Notes on a minibinder for a DUF4783 domain

The target was a DUF4783 domain-containing protein from Cytophagales. The site lay mainly on its beta strands and took in a few neighboring loop residues, offering a mix of nonpolar, polar and charged side chains. Every structure and outcome below was computed, and none was measured.

Target sequence: MKNVISVFIIALSVLIQTSDAQSSDQVLEETRRSLKSGSSRELARYFNEAVELGFDGQKASYSKTQAEFVIRNFFQQHPPTNFDFVHRGTSKEGIRYCIGKYSSTEGAYRVVLLIKPVQGKYLIDTMDFMKE

Starting binder sequence: MYEEVKKRLDELYEEIDDDDEDAKSLIRYVMSLADEYRDDEERLELVLELVEKIREALEDGDIDKAFEYLFVYFRKIRGQ

The two are predicted to dock like this:
Amino acid sequence: MKNVISVFIIALSVLIQTSDAQSSDQVLEETRRSLKSGSSRELARYFNEAVELGFDGQKASYSKTQAEFVIRNFFQQHPPTNFDFVHRGTSKEGIRYCIGKYSSTEGAYRVVLLIKPVQGKYLIDTMDFMKE
Amino acid sequence: MYEEVKKRLDELYEEIDDDDEDAKSLIRYVMSLADEYRDDEERLELVLELVEKIREALEDGDIDKAFEYLFVYFRKIRGQ
Repeated sequence: MKNVISVFIIALSVLIQTSDAQSSDQVLEETRRSLKSGSSRELARYFNEAVELGFDGQKASYSKTQAEFVIRNFFQQHPPTNFDFVHRGTSKEGIRYCIGKYSSTEGAYRVVLLIKPVQGKYLIDTMDFMKE
Repeated sequence: MYEEVKKRLDELYEEIDDDDEDAKSLIRYVMSLADEYRDDEERLELVLELVEKIREALEDGDIDKAFEYLFVYFRKIRGQ
């Protein structure tokens, strides 16, 4: 009986750790898919309640709802043909940072994406688009 | 100042191996920052500092550190 309980606790601990890693990777994958498809609604599901959006050096802080509208307008003006991550890392503060390439028919953007832990999940803190 | 920043970035880009996509993407992003702030001396000084830090990290073979420098300076340049 004790051996069964110990195995369950160890398995639960591994599952919890695995779930946390998959949760941040899941947010990154969903963000990649949303950017690739130009889906502002799907992307906005992962916005923090306040998110910074930047476009060619102009930045502002938006509510989640405002940011969805702003990003929808960007997707409409620059419809994506592809998005891929170039590099991913984690800061000493626990923030996931990523650089990606957003491709559209009119050109490409380098994208900086910052995702931070918020109460047990990962949410988009910053998304910055700089034309190549 | 912008022309000096651009010259330094071009030199660094040419030193990067052709197949080092991570380093090239990093430098291209910094080039975009310099282009966007071409009339902003204060921010261009920060870009020059960033270029120097990236070169140090790349000379050490530490691409992760180079990206950490970009993250730190990105926040300074954007006013965070």

The binder was an 80-residue helical protein that began without a reliable pose on the target. Each candidate was built on, and compared with, the incumbent, the best design up to that point. Edited residues always belong to the binder, and target residues are marked as such.

1. The edits were Tyr29 to Gln in helix 2, and Phe67 to Asn and Leu70 to Phe in helix 4. Without a settled pose, the old residues had no assignable contacts. The candidate came out ahead in the prediction and became the incumbent. Gln29 packed against target Arg110 and Met130, Asn67 lay against target His87, and Phe70 grazed target Ile99, Val112 and Met130. Both helices now met the strands, though no single edit could be credited.

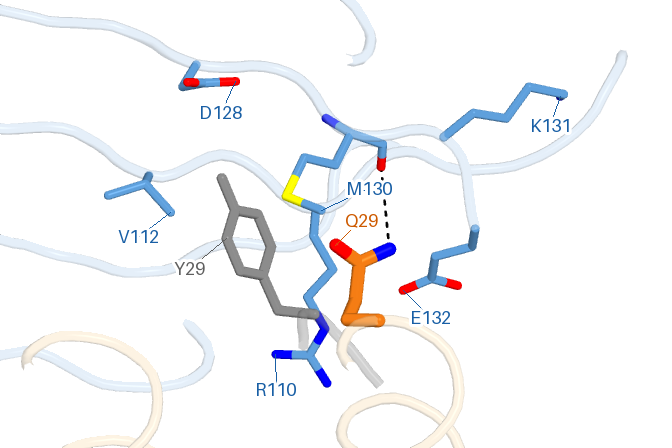
Tyr29 to Gln near target Arg110, Val112 and Met130, with the old side chain gray, the new one orange and target residues blue. These views use one predicted model apiece and draw its polar contacts as dashes; the text goes by what most predictions agree on, which may be fewer bonds.

2. This candidate changed Asn67 to Leu and Phe70 to Arg. Asn67 had rested on target His87, and Phe70 had brushed target Ile99, Val112 and Met130. The modelled interaction got weaker, and the edits were dropped. No dependable pose remained. Arginine may have been a poor match for that nonpolar patch, and leucine gave up a polar amide beside the histidine.

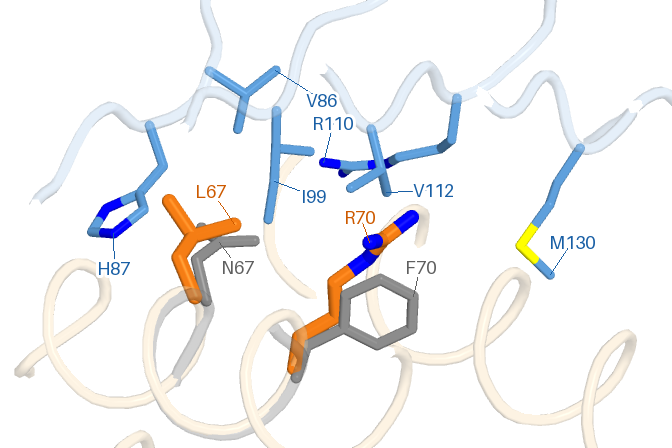
Asn67 to Leu and Phe70 to Arg, overlaid on the earlier pose, with target His87, Ile99, Arg110 and Val112.

3. Asp22 to Glu, in helix 2, was combined with Asn67 to Met and Phe70 to His. Asp22 had no persistent target contact, while the other two sat by target His87 and the nonpolar patch. The set was predicted to diminish binding greatly and was discarded. The binder again failed to settle, possibly because position 67 had become nonpolar and position 70 more polar.

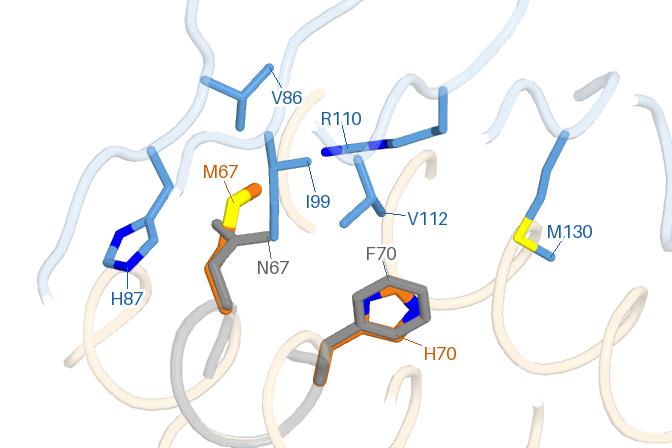
Asn67 to Met and Phe70 to His, overlaid on the earlier pose, with target His87, Ile99, Val112 and Met130.

4. Three edits fell in helix 4: Asp64 to Glu, Asn67 to Asp and Phe71 to Lys. Asp64 had skimmed target Val86 and His87, Asn67 had packed on that histidine, and Phe71 had lain on target Tyr97, Val112 and Leu114. The candidate came out far behind in the prediction and was not kept. Its placement was uncertain. Putting a charge where an aromatic ring had covered hydrophobic side chains was a plausible cause, though it was not tested alone.

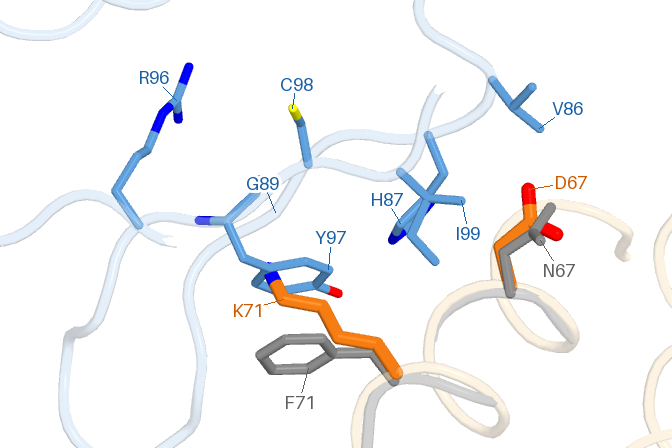
Phe71 to Lys and Asn67 to Asp, overlaid on the earlier pose, with target His87, Tyr97 and Ile99.

5. The sole edit was Asp64 to Gln, at a residue in only light contact with target Val86 and His87. It was computed to be favorable and was carried forward. Gln64 packed against target His87 and hydrogen-bonded to it, and binder Leu26 gained contact with target Arg110. A neutral polar side chain probably suited this spot better than an acid.

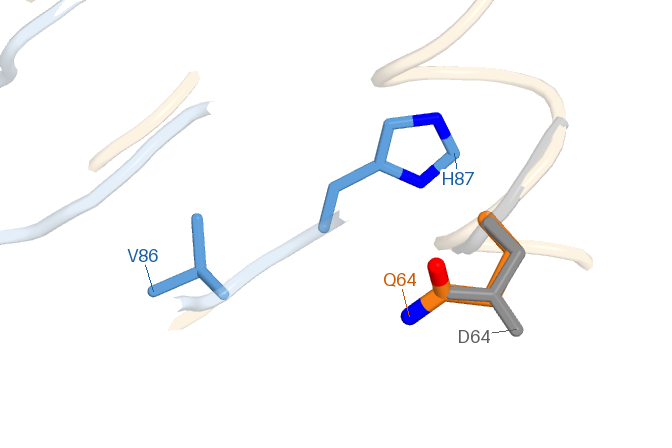
Asp64 to Gln beside target Val86 and His87.

6. Next came Arg28 to Val, Glu68 to Val and Phe71 to Lys. Arg28, in helix 2, had formed a salt bridge with target Glu132. In helix 4, Glu68 had grazed target His87 and Tyr97, and Phe71 had covered target Tyr97, Val112 and Leu114. These edits were expected to reduce affinity sharply, so the incumbent stayed. No credible pose was found, and the loss of either the ion pair or the ring could have contributed.

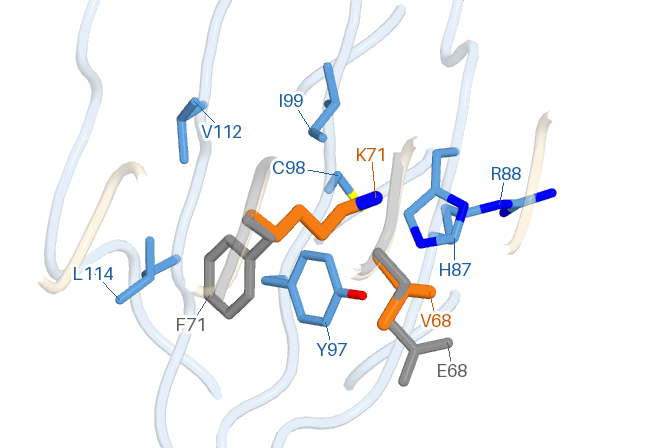
Phe71 to Lys and Glu68 to Val, overlaid on the earlier pose, with target His87, Tyr97, Val112 and Leu114.

7. The candidate carried Asn67 to Lys, Phe71 to Tyr and Arg78 to Tyr, all in helix 4. Asn67 had touched target His87 and hydrogen-bonded to target Arg110, and Phe71 had occupied its hydrophobic patch. Arg78 had made a backbone hydrogen bond with target Lys59 and a salt bridge with target Asp128. The modelled interaction got much weaker, and the set was rejected. With no firm pose, the reasons were conjectural: Lys67 might repel target Arg110, Tyr71 might bury a hydroxyl, and Tyr78 could not form an ion pair.

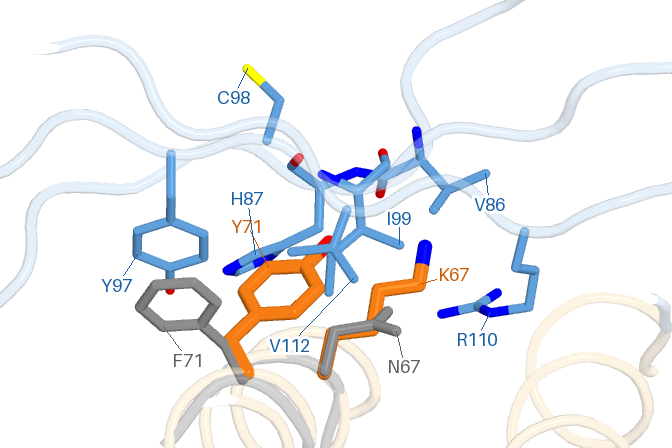
Phe71 to Tyr and Asn67 to Lys, overlaid on the earlier pose, with target His87, Tyr97, Arg110 and Val112.

8. Arg28 to Lys was tested alone, at the residue paired with target Glu132. The prediction put it behind the incumbent, and arginine was retained. Lys28 held no lasting contact. Binder Ser32 also lost its hydrogen bond to the backbone of target Lys131, and binder Leu33 left target Met130. Positive charge alone seemed insufficient, perhaps because arginine reaches farther and offers more hydrogen-bond donors.

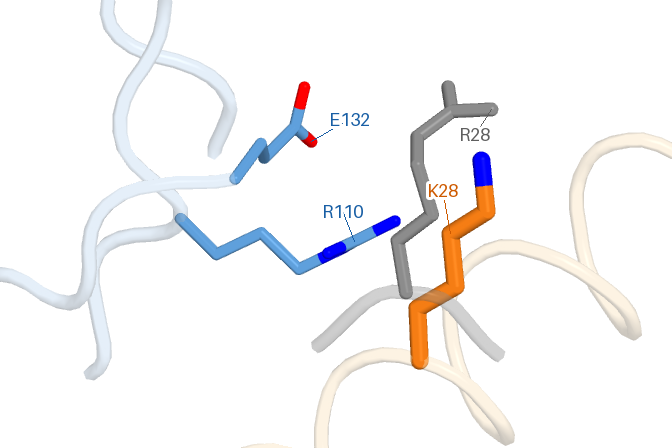
Arg28 to Lys near target Arg110 and Glu132.

9. Gln29 to Tyr restored the starting residue. The glutamine had hydrogen-bonded to target Arg110 and packed against it and target Met130. The edit was computed to be strongly unfavorable and was dropped. The binder no longer had a well-defined pose. This isolated the value of Gln29, whose slim, flexible amide probably served target Arg110 better than a bulky ring.

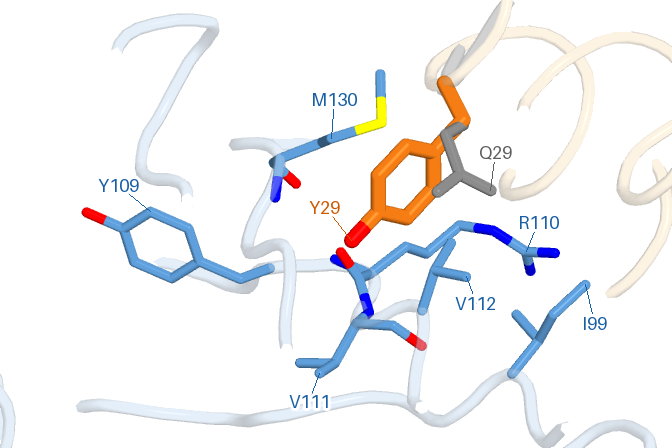
Gln29 to Tyr, overlaid on the earlier pose, with target Arg110, Val112 and Met130.

10. Glu21 to Lys was paired with Arg75 to Leu. Glu21 had sat close to the like charge of target Glu132, and Arg75, in helix 4, had formed a salt bridge with target Glu93. The pair was predicted to boost binding greatly and gave a new incumbent. The pose shifted, with Lys21 against target Glu132 and Leu75 on target Ile95, Tyr97 and Leu114. Binder Ser25 traded its hydrogen bond to target Glu132 for packing on that residue and target Arg110, binder Asp22 came near the same glutamate, and binder Ser32 and Leu33 lost contacts. Relieving one repulsion and extending the hydrophobic cover could both have helped.

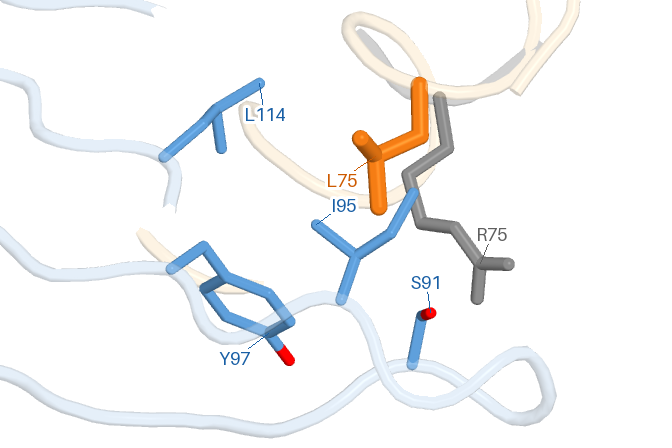
Arg75 to Leu, with the old binder overlaid on the new pose, near target Ile95, Tyr97 and Leu114.

11. The edits were Arg28 to Leu, Glu36 to Gln and Gln80 to His. Arg28 now lay on target Met130 and hydrogen-bonded to the backbone of target Lys131. Glu36, in helix 2, had a salt bridge with target Lys59 but sat near target Glu52, and the terminal Gln80 touched target Lys116. The candidate fell far behind in the prediction and was set aside. Leu28 kept only the methionine contact, Gln36 made a hydrogen bond in place of the salt bridge, and His80 had no stable partner. These losses apparently outweighed any relief of repulsion from target Glu52.

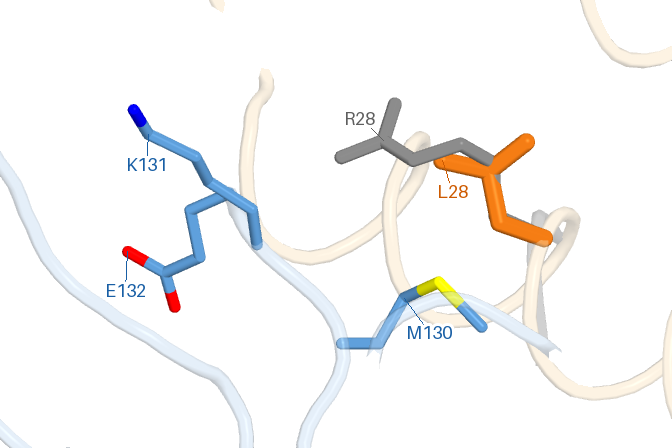
Arg28 to Leu beside target Met130, Lys131 and Glu132.

12. Gln80 to Tyr replaced the terminal residue that had leaned on target Lys116. It was expected to enhance affinity and was adopted. Tyr80 packed on target Ile95 and Leu114 and hydrogen-bonded to target Asp125. Binder Glu68 gained hydrogen bonds to target His87 and Tyr97, and binder Gln64 gained one to the backbone of target Val86, while binder Arg78 lost a salt bridge with target Asp125. Tyrosine likely fitted because this edge offered both nonpolar surface and polar partners.

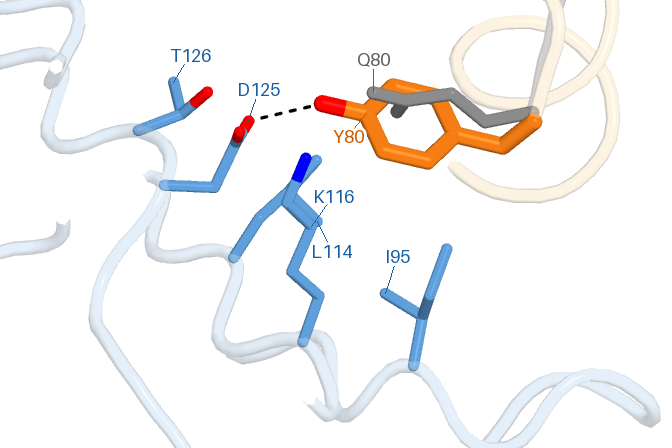
Gln80 to Tyr near target Ile95, Leu114, Lys116 and Asp125.

13. This candidate combined Glu14 to Asp, Glu68 to Asp and Phe74 to Leu. Glu14, in helix 1, had no regular target contact. Glu68 had hydrogen-bonded to target His87 and Tyr97, and Phe74, in helix 4, had packed on target Leu114. Together they were computed to be highly unfavorable, and none was kept. The pose became unreliable, perhaps because two interface side chains had been shortened at once.

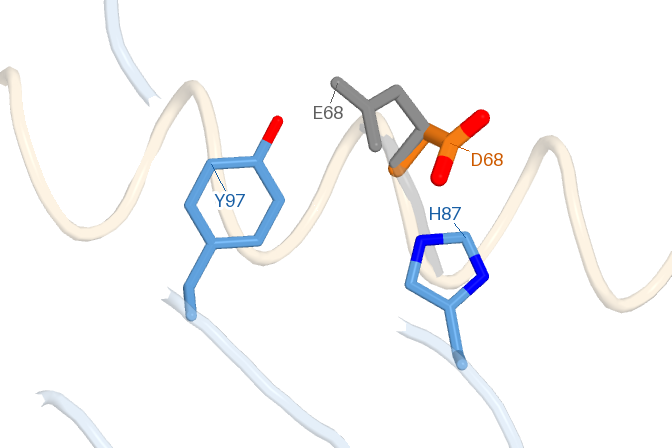
Glu68 to Asp, overlaid on the earlier pose, with target His87 and Tyr97.

14. Glu68 to Asp was then made by itself, at the residue that linked target His87 and Tyr97 and packed on the latter. The modelled interaction got far weaker, so glutamate stayed. This edit alone was enough to unsettle the pose. Since the charge was unchanged, the likely problem was reach, aspartate being one methylene shorter.

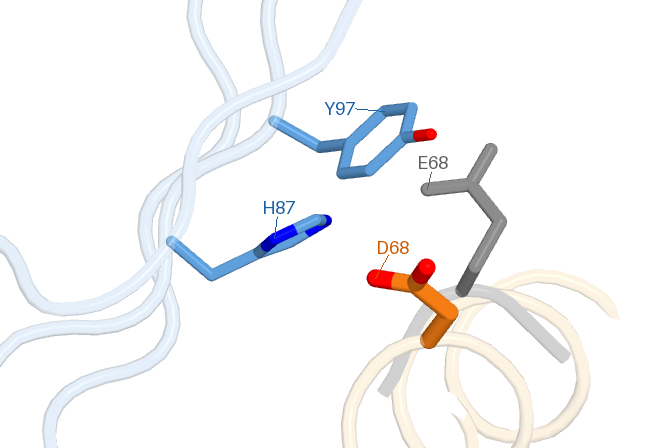
Glu68 to Asp beside target His87 and Tyr97.

15. The edits were Glu36 to Asp, Gln64 to Leu and Asn67 to Ser. Glu36 had paired with target Lys59, and Gln64 had hydrogen-bonded to target His87 and the backbone of target Val86. Asn67 had packed on target His87 and Ile99 while bonding to target Arg110. A large drop in binding was predicted, and the incumbent stood. No placement could be trusted. Two shorter side chains and a nonpolar one may have broken several polar links together.

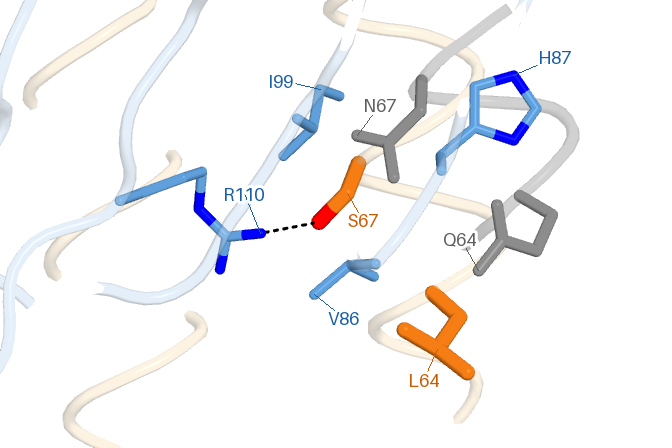
Asn67 to Ser and Gln64 to Leu near target Val86, His87, Ile99 and Arg110.

16. Ser32 to Thr came with Asp60 to Glu and Tyr80 to Glu. Ser32, in helix 2, had hydrogen-bonded to target Lys59, and Asp60, in helix 3, had no steady partner. Tyr80 had contacted target Ile95, Leu114 and Asp125. The candidate came out ahead in the prediction, and all three edits were kept. Thr32 packed on target Gly57, while Glu60 still made no lasting contact. Glu80 touched target Ile95 and formed a salt bridge with target Lys116, despite lying near target Asp125. Binder Arg78 regained its bridge to that aspartate, though close to target Lys116. The two pairs of opposite charges may have offset the repulsions.

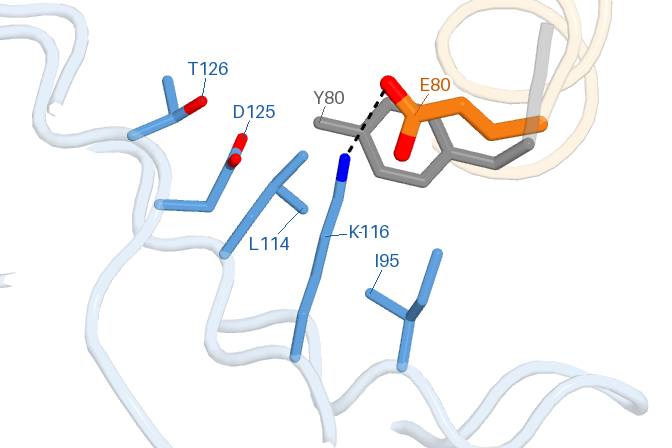
Tyr80 to Glu near target Ile95, Lys116 and Asp125.

17. The candidate carried Gln29 to Tyr, Phe74 to Leu and Leu75 to Arg. Gln29 had engaged target Arg110 and Met130, Phe74 had lain on target Leu114, and Leu75 on target Ile95, Tyr97 and Leu114. The edits were expected to reduce affinity considerably and were discarded. Tyr29 found room on target Val112, Asp128 and Met130 and hydrogen-bonded to the aspartate, but left target Arg110. Leu74 only grazed target Leu114, and Arg75 lay on target Ser91 and Tyr97. Binder Glu68 lost target Tyr97, and binder Phe71 lost target Val112. New polar links from binder Asp22 and Glu80 apparently could not offset the looser packing.

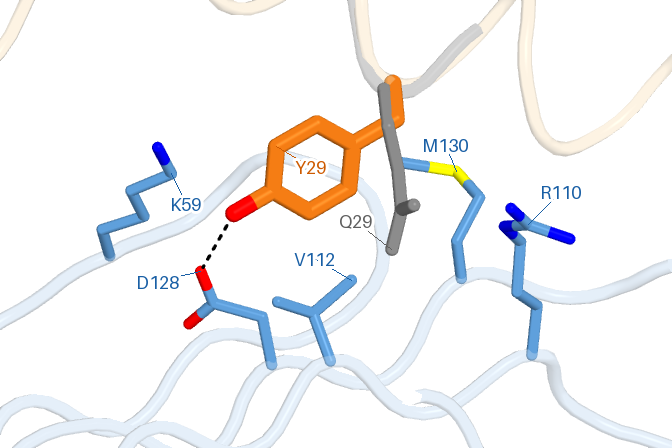
Gln29 to Tyr near target Arg110, Val112, Asp128 and Met130.

18. The edits were Ser25 to Thr, Arg43 to Lys and Gln64 to Thr. Ser25, in helix 2, had packed on target Arg110 and Glu132, and Arg43, in helix 3, had no consistent contact. Gln64 had hydrogen-bonded to target Val86 and His87. The modelled interaction got stronger, and this candidate became the incumbent. Thr25 added contact with target Met130, as did binder Thr32. Lys43 had no steady partner, and Thr64 merely brushed target His87. Extra packing around the methionine may have compensated for the lost hydrogen bonds, but the edits were not separated.

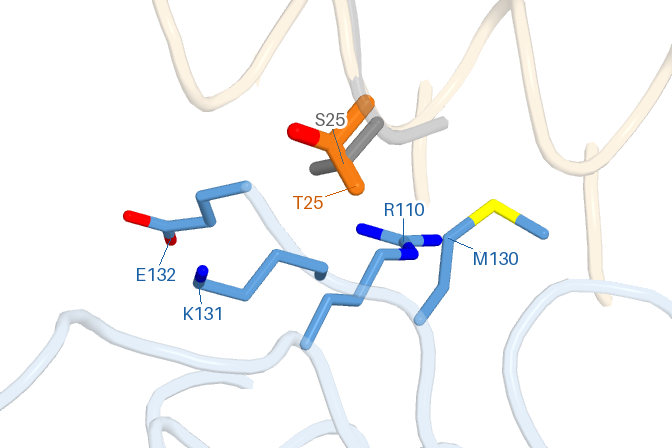
Ser25 to Thr near target Arg110, Met130 and Glu132.

Candidate 18 was the best design overall. It came out far ahead of the start in the prediction, with a confidently modelled interface.

Final binder sequence: MYEEVKKRLDELYEEIDDDDKDAKTLIRQVMTLADEYRDDEEKLELVLELVEKIREALEEGDITKANEYFFVYFLKIRGE

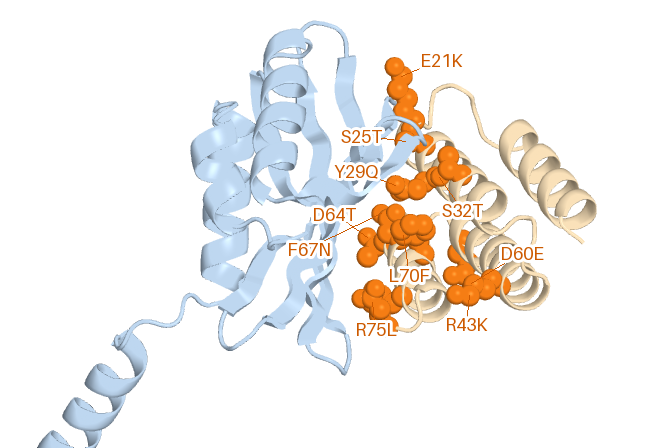
The final complex, with the target pale blue, the binder pale orange and side chains that differ from the start as orange spheres.

The predictions favored a binder that laid hydrophobic side chains from helix 4 across the target's strands. Phe71 was central, contacting target His87, Tyr97, Cys98, Ile99, Val112 and Leu114, with Phe70, Phe74 and Leu75 extending the cover. Helix 2 gathered Thr25, Arg28, Gln29 and Thr32 around target Met130.

Around that core, the predictions favored polar side chains of the right reach: Glu68 for target His87 and Tyr97, the amides Gln29 and Asn67 for target Arg110, and Arg28 for the backbone of target Lys131. Position 64 did best with a neutral polar residue. At the rim, binder Glu36 paired with target Lys59, Arg78 with target Glu52 and Asp125, and Glu80 with target Lys116.

The clearest things to avoid, each computed to be unfavorable alone, were Asp at binder position 68, Tyr at 29 and Lys at 28. Evidence from combined edits also argued against charge at 70, 71 or 75, a smaller residue at 74, an acid at 21, and replacing Asn67 or Glu36.